# An antibody against the tryptophan face of a cupin

A tryptophan sits at the end of a short strand, just before an aspartate and across from an arginine-bearing loop. This is the site on our target, a cupin domain-containing protein from Actinomycetes, and the binder is an antibody Fv. Nothing here has been tested at the bench: structures and binding outcomes alike are computed.

Target sequence: MPDLYESDALTPKQAWDGVSVRLLSGQRMTMAIAELGPNVRVPRHRHDNEQIGTVIQGSARFVTDTESCELHAGGTYRLPGGIPHEVTAGTEGAVIVECFSPPRDDWDSLPEAPSGSLRWPTRPDWR

Starting antibody: VH: EVQLQQSGPDLVKPGASVKISCKTSGYTSTYINYHWVKQSHGKSLEWIGGISSANGKTSYNQKFKDKATMTVDKSSSTGYMELRSLTSEDSAVYYCTRVQNPGGNSGFSDYWGQGTLVTVSS VL: DIQMTQTTSSLSASLGDRVTITCSASQGIKEYVNWYQQKPDGTVKLLIYYSDFLQSGVPSRFSGSGSGTDYSLTISNLEPEDIATYYCQQTSNGPPTFGGGTKLEIK

Predicted structure:
């Protein structure tokens, strides 16, 4: 059964301090829309899920053991499963769309974050 | 930097209740996941439970579900834990912590309050 | 509930020594292990999370390792400020549980 949503209809959840995520999970993957506050640091961590994403708005610095790169809107990344990584949002924060495979089942139990409008680029002429 | 400031020590009589506060400052998010931890004299640490400041949802260690009640006041950035029907076994230091939880049960307490000594006099 | 065992309750070592503190789980815990330092005055700090990640601001002489049921914390060059009790914690399943602690003293 397909699920069709506007992004704001997805309930935000708290993943890290200063990081809220809206999730859409299927059988084989999870898509997340992440909002990182200004200068928010996601501590160095790892997970078995492969992670691929793009920055939609703002900026974030991605750090692994072998490389570091600051990505702005349109920047893309792939983090193989098991690779330790850290993310720091720029002074304007960041909005990131990313996918995980296999699904992030560990995120099913995340607490709900306070409700609010998703920071998302608005282009009325596209709708 | 995040700081958790707990209320001062309490000397209480058996059968009474005590309410411990944990005020958070230096926080960049409006959400905090509070956990409470008990340490009896000379003993290890025991997890009591956790509460989300976002929606007040709680999770209790079964051992403490009839002893402790956790609440939050989001407007003052303060978490609370009330211990009821106190006995000498409840004499301990109680810590509040902030927990980073990147998914399910994989959390860690990255900031700790200074602890609150509760002494139940017989 | 998962039991965490620190078989060494007290340990003495000299300044500059390499010290290893161990922790065993009653079942596999998938590296969901944290290490905490409790100073004599009762203050508690996170040292290591997820088995081997160093918390920001913690000296690099601290490191963690392990897998399955067996985990350890290593201090590579013991300093006077490292007088403390060290606790492991699992967060893999059920209520989070702590080891009994290892008190470290410097000769």
């Amino acid at each position: 059964m397909p699920d069709l949503y506007e992004s704001d209809a997805l309930t935000p959840k708290q993943a890290w301090d200063g990081v809220s995520v809206r999730l859409l999970s299927g059988q084989r993957m999870t898509m997340a829309i992440a909002e990182l506050g200004p200068n928010v640091r996601v501590p160095r961590h790892r997970h078995d899920n492969e992670q691929i994403g793009t920055v939609i708005q703002g900026s974030a610095r991605f750090v692994t053991d072998t490389e570091s790169c600051e990505l702005h809107a349109g920047g893309t990344y792939r983090l193989p499963g098991g690779i330790p990584h850290e993310v720091t949002a720029g002074t304007e924060g960041a909005v990131i769309v990313e996918c995980f495979s296999p699904p992030r089942d560990d995120w099913d139990s995340l607490p709900e974050a306070p409700s609010g409008s998703l920071r998302w680029p608005t282009r009325p002429d596209w709708r | 930097e995040v700081q958790l400031q707990q209320s001062g020590p309490d000397l209480v009589k058996p059968g009474a209740s005590v309410k411990i506060s944990c005020k958070t400052s230096g926080y960049t998010s409006t959400y905090i996941n509070y956990h409470w931890v008990k340490q009896s004299h000379g003993k290890s640490l025991e997890w009591i439970g956790g509460i989300s400041s976002a929606n007040g949802k709680t999770s209790y260690n079964q051992k403490f579900k009839d002893k402790a009640t956790m609440t939050v006041d989001k407007s003052s950035s303060t978490g609370y834990m009330e211990l009821r029907s106190l006995t000498s076994e409840d004499s301990a230091v109680y810590y509040c912590t902030r927990v980073q939880n990147p998914g399910g049960n994989s959390g860690f307490s990255d900031y700790w309050g200074q602890g609150t000594l509760v002494t139940v006099s017989s | 509930d998962i039991q965490m065992t620190q078989t060494t309750s007290s340990l003495s070592a000299s300044l500059g020594d390499r010290v290893t503190i161990t922790c065993s789980a009653s079942q596999g815990i998938k590296e969901y292990v944290n290490w905490y330092q409790q100073k004599p005055d009762g203050t508690v700090k996170l040292l290591i999370y997820y088995s081997d990640f160093l918390q920001s601001g913690v000296p690099s002489r601290f490191s963690g390792s392990g897998s399955g049921t067996d985990y350890s914390l290593t201090i590579s060059n013991l300093e006077p400020e490292d007088i403390a009790t060290y606790y492991c914690q699992q967060t893999s399943n059920g209520p989070p549980t702590f080891g009994g602690g290892t008190k470290l003293e410097i000769k």

Numbering runs sequentially along each chain rather than following an antibody scheme. Antibody residues are marked VH or VL, and unmarked residues belong to the target. Each trial modifies the best design so far, the incumbent.

## CDR-L2 and the heavy-chain loops

Q: Trial 1 makes VL F53→V in CDR-L2, where the phenylalanine rests against R44, H45, R46 and P84. True or false: the predicted binding stays about the same?

A: False; it is far worse, and the starting design stays. The variant has no reliable pose. Valine is probably too short to cover the surface that the flat ring spans.

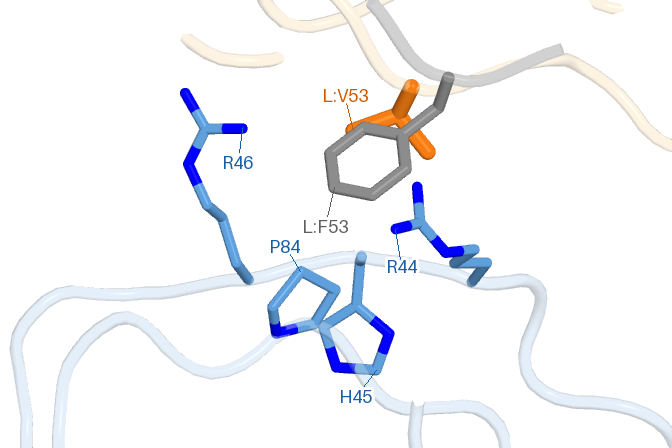
VL F53→V beside R44, H45, R46 and P84, with the old side chain gray, the new one orange and target residues blue. Here and below, any dashes link polar atoms that lie close in one sampled model; the text follows the consensus of the predictions, so the two can differ.

Q: Trial 2 pairs VH Y31→F in CDR-H1 with VH S52→N in CDR-H2. The tyrosine packs against Q14 and P114, while the serine grazes P111 and E112. Does the variant lose predicted affinity?

A: No, it gains, and both substitutions carry forward. VH F31 adds contact with P111, while VH N52 still only brushes the target. Elsewhere, VH G104 loses a hydrogen bond, and VL Y49 and VL Y50 lose packing. A less polar ring may suit the prolines, but this trial cannot divide the credit.

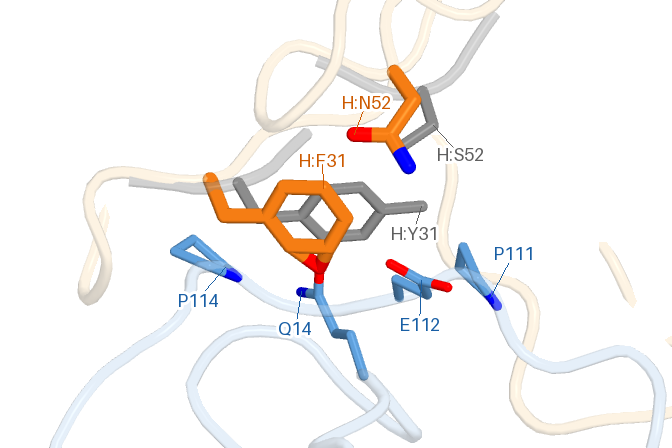
VH Y31→F and VH S52→N with Q14, P111, E112 and P114.

Q: Trial 3 combines VH S29→G in CDR-H1 with VH R98→L in CDR-H3. The serine hydrogen-bonds to D17, and the arginine packs against it and forms a salt bridge. Does modelled binding match, exceed or fall short of the incumbent's?

A: It falls far short, with no dependable pose. Neither new side chain can engage a carboxylate, so D17 plausibly loses its partners, though either change could dominate.

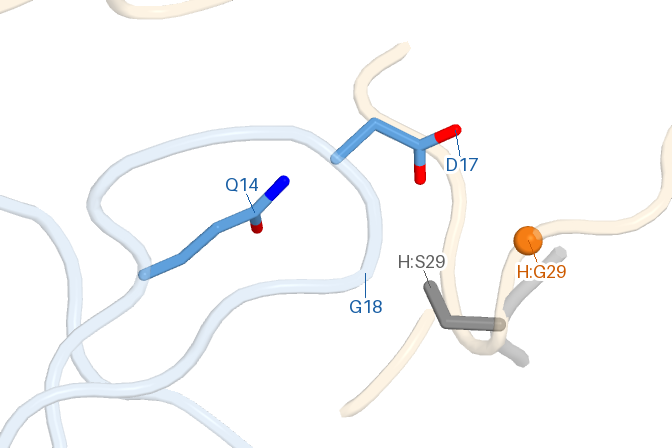
VH S29→G near Q14, D17 and G18.

Q: Trial 4 tries VL F53→D, replacing the ring that lies on R44, H45 and R46. Would this be a stronger or weaker candidate?

A: Much weaker, the prediction says, and no convincing complex forms. An acid looks attractive beside arginines, but this position seems to need packing surface more than a complementary charge.

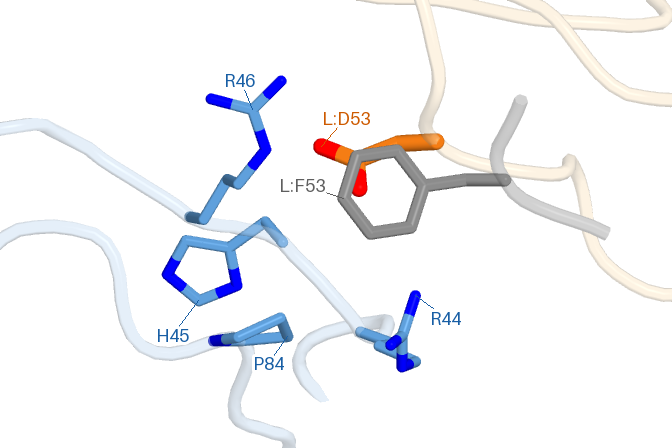
VL F53→D with R44, H45, R46 and P84.

Q: Trial 5 joins VH Q100→R in CDR-H3 with VL F53→H. The glutamine touches D17 and hydrogen-bonds to its backbone; the phenylalanine covers R44 through R46. Which is predicted to bind more tightly, variant or incumbent?

A: The incumbent, by a wide margin. The variant's pose is uncertain. Arginine may crowd the strand, or histidine may be too small and polar, and the two effects cannot be separated.

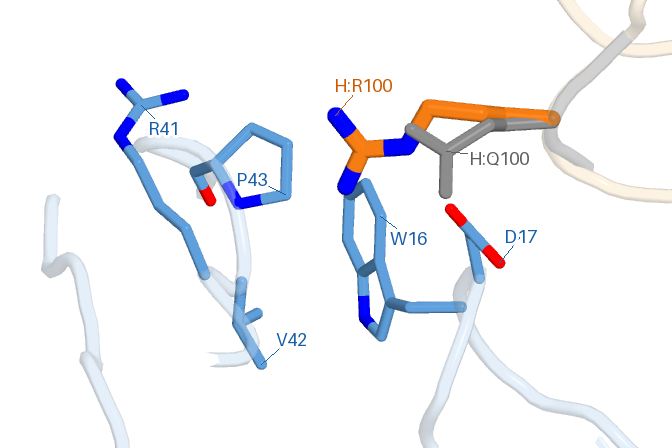
VH Q100→R laid onto the earlier design's pose, near W16, D17, R41, V42 and P43.

Q: Trial 6 makes VH P102→M in CDR-H3 and VL F53→Y. The proline packs on W16 and hydrogen-bonds through its backbone to W107, while the phenylalanine lies along R44 through R46. True or false: modelled binding is about equal?

A: False; it is far worse, again without a trustworthy pose, so the incumbent stands. Methionine's length or tyrosine's hydroxyl might not fit, but neither is tested alone.

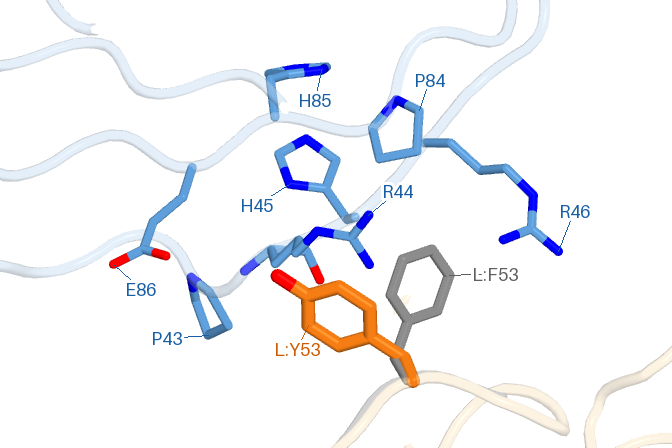
VL F53→Y laid onto the earlier design's pose, with P43 through R46 and P84 through E86.

## CDR-H1 and the VL framework

Q: Trial 7 makes VH Y34→I, at a CDR-H1 position with no steady target contact. Is affinity expected to drop?

A: No, it rises, making this the incumbent. Isoleucine has no steady contact either, but its neighbors change. VH T28 gains a backbone hydrogen bond to D17 and packs on G18, and VH S29 bonds to Q14, while VH F31 lets go of P111. The smaller side chain may let the loop settle differently.

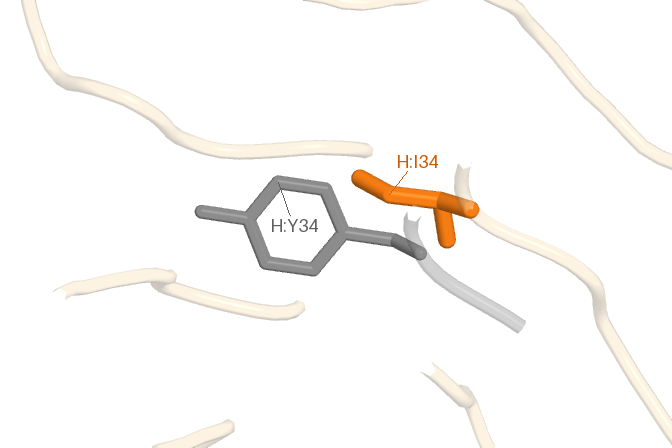
VH Y34→I, with no target residue close enough to be drawn.

Q: Trial 8 makes VH Y27→N, where the tyrosine now only grazes D17. Does the variant retain, exceed or fall short of the incumbent's predicted binding?

A: It falls far short and is dropped. Asparagine also grazes D17, but VH T28 loses its packing on G18, and VH S29 its hydrogen bonds to Q14 and D17. The ring probably braces CDR-H1, a job its own target contact does not reveal.

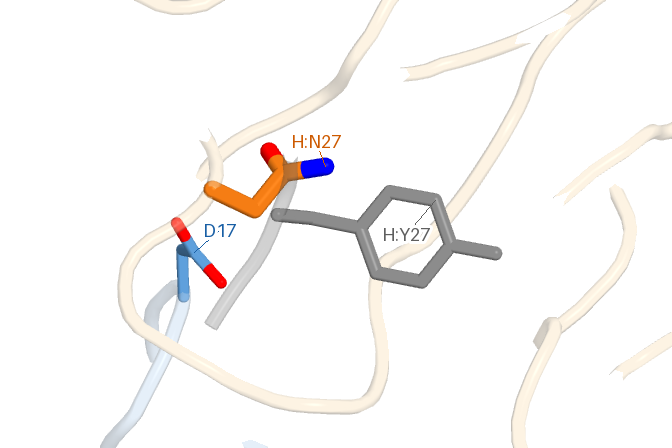
VH Y27→N beside D17.

Q: Trial 9 makes VL Y49→G, removing a framework side chain that hydrogen-bonds to the backbone of R44. A stronger or weaker candidate?

A: Far weaker in the model, with no credible pose. Glycine supplies neither the hydroxyl nor the bulk that presumably holds it in place.

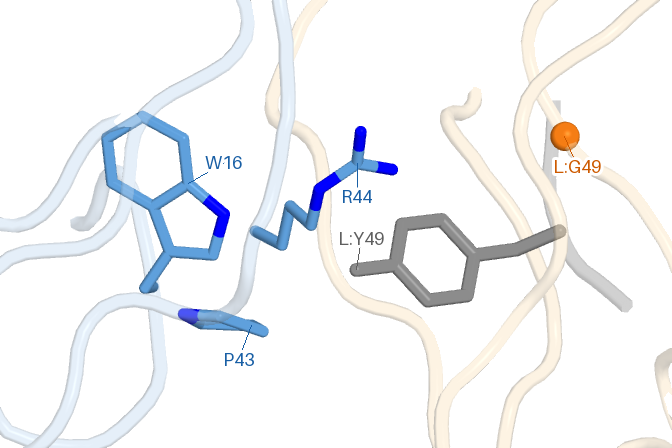
VL Y49→G near W16, P43 and R44.

Q: Trial 10 makes VH T28→I. The threonine packs on G18 and bonds to D17 through its backbone. Which is expected to bind more tightly?

A: The variant, which becomes the incumbent. Isoleucine keeps both interactions and extends its packing to D17 and V40. The bond needs only the main chain, which likely frees a larger, nonpolar side chain to cover the valine.

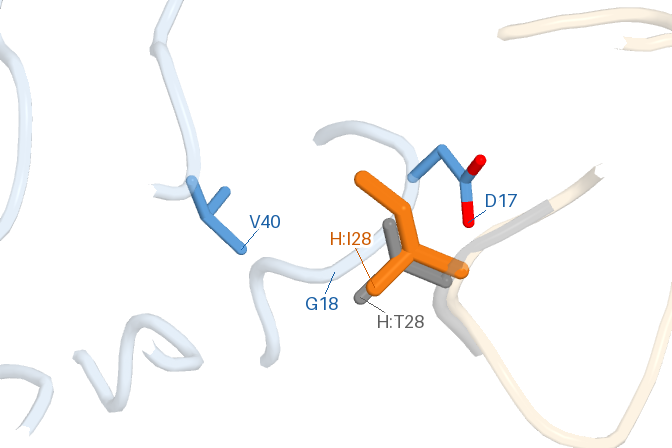
VH T28→I with D17, G18 and V40.

Q: Trial 11 couples VL Y49→V with VL S56→D in CDR-L2. The tyrosine bonds to the R44 backbone, and the serine has no steady target contact. True or false: predicted binding is about unchanged?

A: False; it is far worse, and both are discarded. VL D56 makes a salt bridge with R41, but VL V49 has no steady contact, and VH S29 loses hydrogen bonds to Q14, D17 and G18. Given trial 9, the missing tyrosine is the likelier cause, though the aspartate's own effect is unknown.

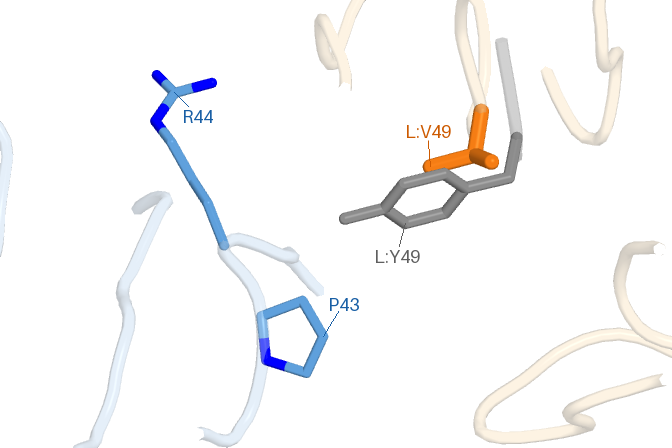
VL Y49→V near P43 and R44.

## CDR-H1 and CDR-H2

Q: Trial 12 restores a hydroxyl with VH F31→Y. The phenylalanine now packs on Q14, A113 and P114. Does the variant lose predicted affinity?

A: Yes, so phenylalanine stays. Tyrosine keeps the packing and adds a hydrogen bond to Q14, but VH N33 loses its own bond to Q14 and its contact with P111, and VH Q100 stops packing on D17. The hydroxyl may simply displace a neighbor. This suggests VH Y31→F contributed in trial 2.

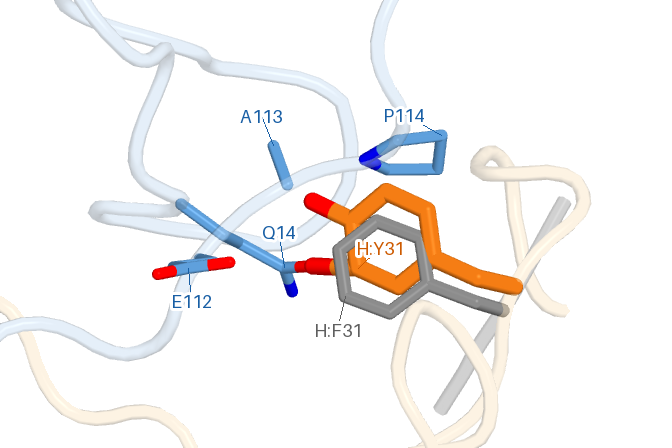
VH F31→Y with Q14, E112, A113 and P114.

Q: Trial 13 combines VH I28→N with VH N55→H in CDR-H2. The isoleucine covers D17, G18 and V40, while the asparagine skims E112. Is modelled binding retained, improved or reduced?

A: Reduced, and the incumbent holds. VH N28 keeps the backbone bond to D17 but loses G18, VH H55 still skims E112, and VH N33 slips off P111. A nonpolar preference at VH 28 would fit trial 10, although the histidine may share the blame.

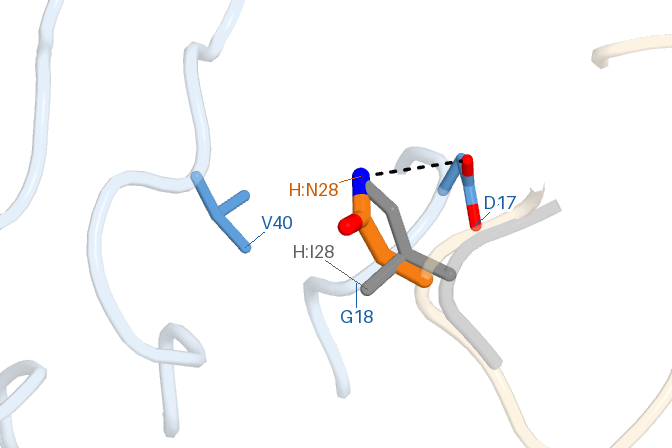
VH I28→N with D17, G18 and V40.

## CDR-H3

Q: Trial 14 makes VH P102→G, replacing the proline that packs on W16 and bonds through its backbone to W107. Would this be a stronger or weaker candidate?

A: Stronger, the model suggests, and it becomes the incumbent. The W16 packing goes, as does VH Q100's packing on D17, but glycine's backbone hydrogen-bonds to R104 and the A15 backbone as well as W107. Unlike proline, glycine has an amide hydrogen to donate, and its small size probably allows a closer approach than proline or methionine would.

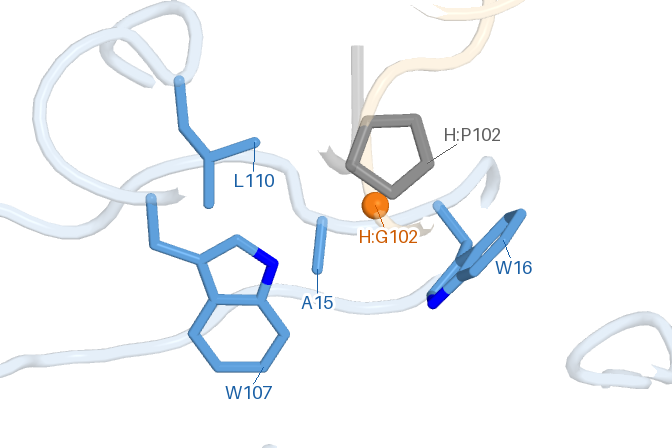
VH P102→G with A15, W16, W107 and L110.

Q: Trial 15 makes VH R98→I, replacing the arginine that packs on D17 and pairs with its charge. Which is predicted to bind more tightly?

A: The incumbent, by far. Isoleucine makes no steady target contact. Like leucine in trial 3, it lacks both reach and positive charge, which points to the salt bridge as an anchor.

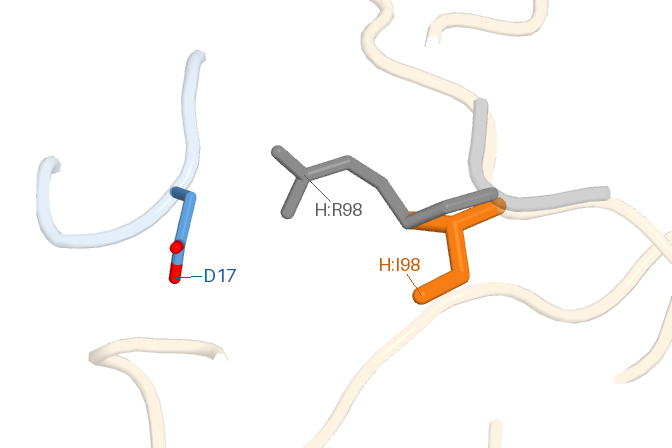
VH R98→I beside D17.

## What the target wants

The best design comes from trial 14 and carries VH T28→I, Y31→F, Y34→I, S52→N and P102→G. It is predicted to bind far better than the starting antibody, with a confidently modelled interface.

Final antibody: VH: EVQLQQSGPDLVKPGASVKISCKTSGYISTFINIHWVKQSHGKSLEWIGGINSANGKTSYNQKFKDKATMTVDKSSSTGYMELRSLTSEDSAVYYCTRVQNGGGNSGFSDYWGQGTLVTVSS VL: DIQMTQTTSSLSASLGDRVTITCSASQGIKEYVNWYQQKPDGTVKLLIYYSDFLQSGVPSRFSGSGSGTDYSLTISNLEPEDIATYYCQQTSNGPPTFGGGTKLEIK

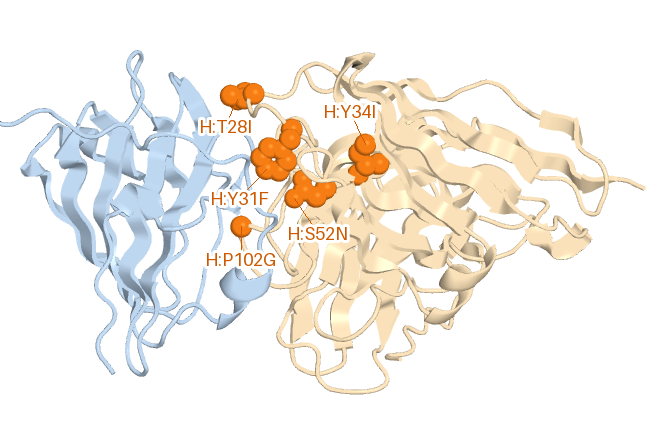
The final complex, with the target pale blue, the binder pale orange and side chains that differ from the start as orange spheres.

Around D17, the predictions favor arginine at VH 98, with hydrogen bonds from VH S29 and VH Q100. They favor nonpolar side chains nearby: isoleucine at VH 28 against V40, and phenylalanine at VH 31 against P114. Glycine suits VH 102, where the backbone does the bonding, while VH Q100 and VH F108 cover W16. Tyrosine at VH 27 and isoleucine at VH 34 appear to help by shaping CDR-H1.

Along R44 to R46, they favor tyrosine at VL 49 and phenylalanine at VL 53. The untested VL E31 and VL D52 supply salt bridges to R46.

The models argue against shrinking the rings at VH 27, VL 49 or VL 53, removing the arginine at VH 98, or assuming that a new hydrogen bond or salt bridge will repay the contacts lost around it.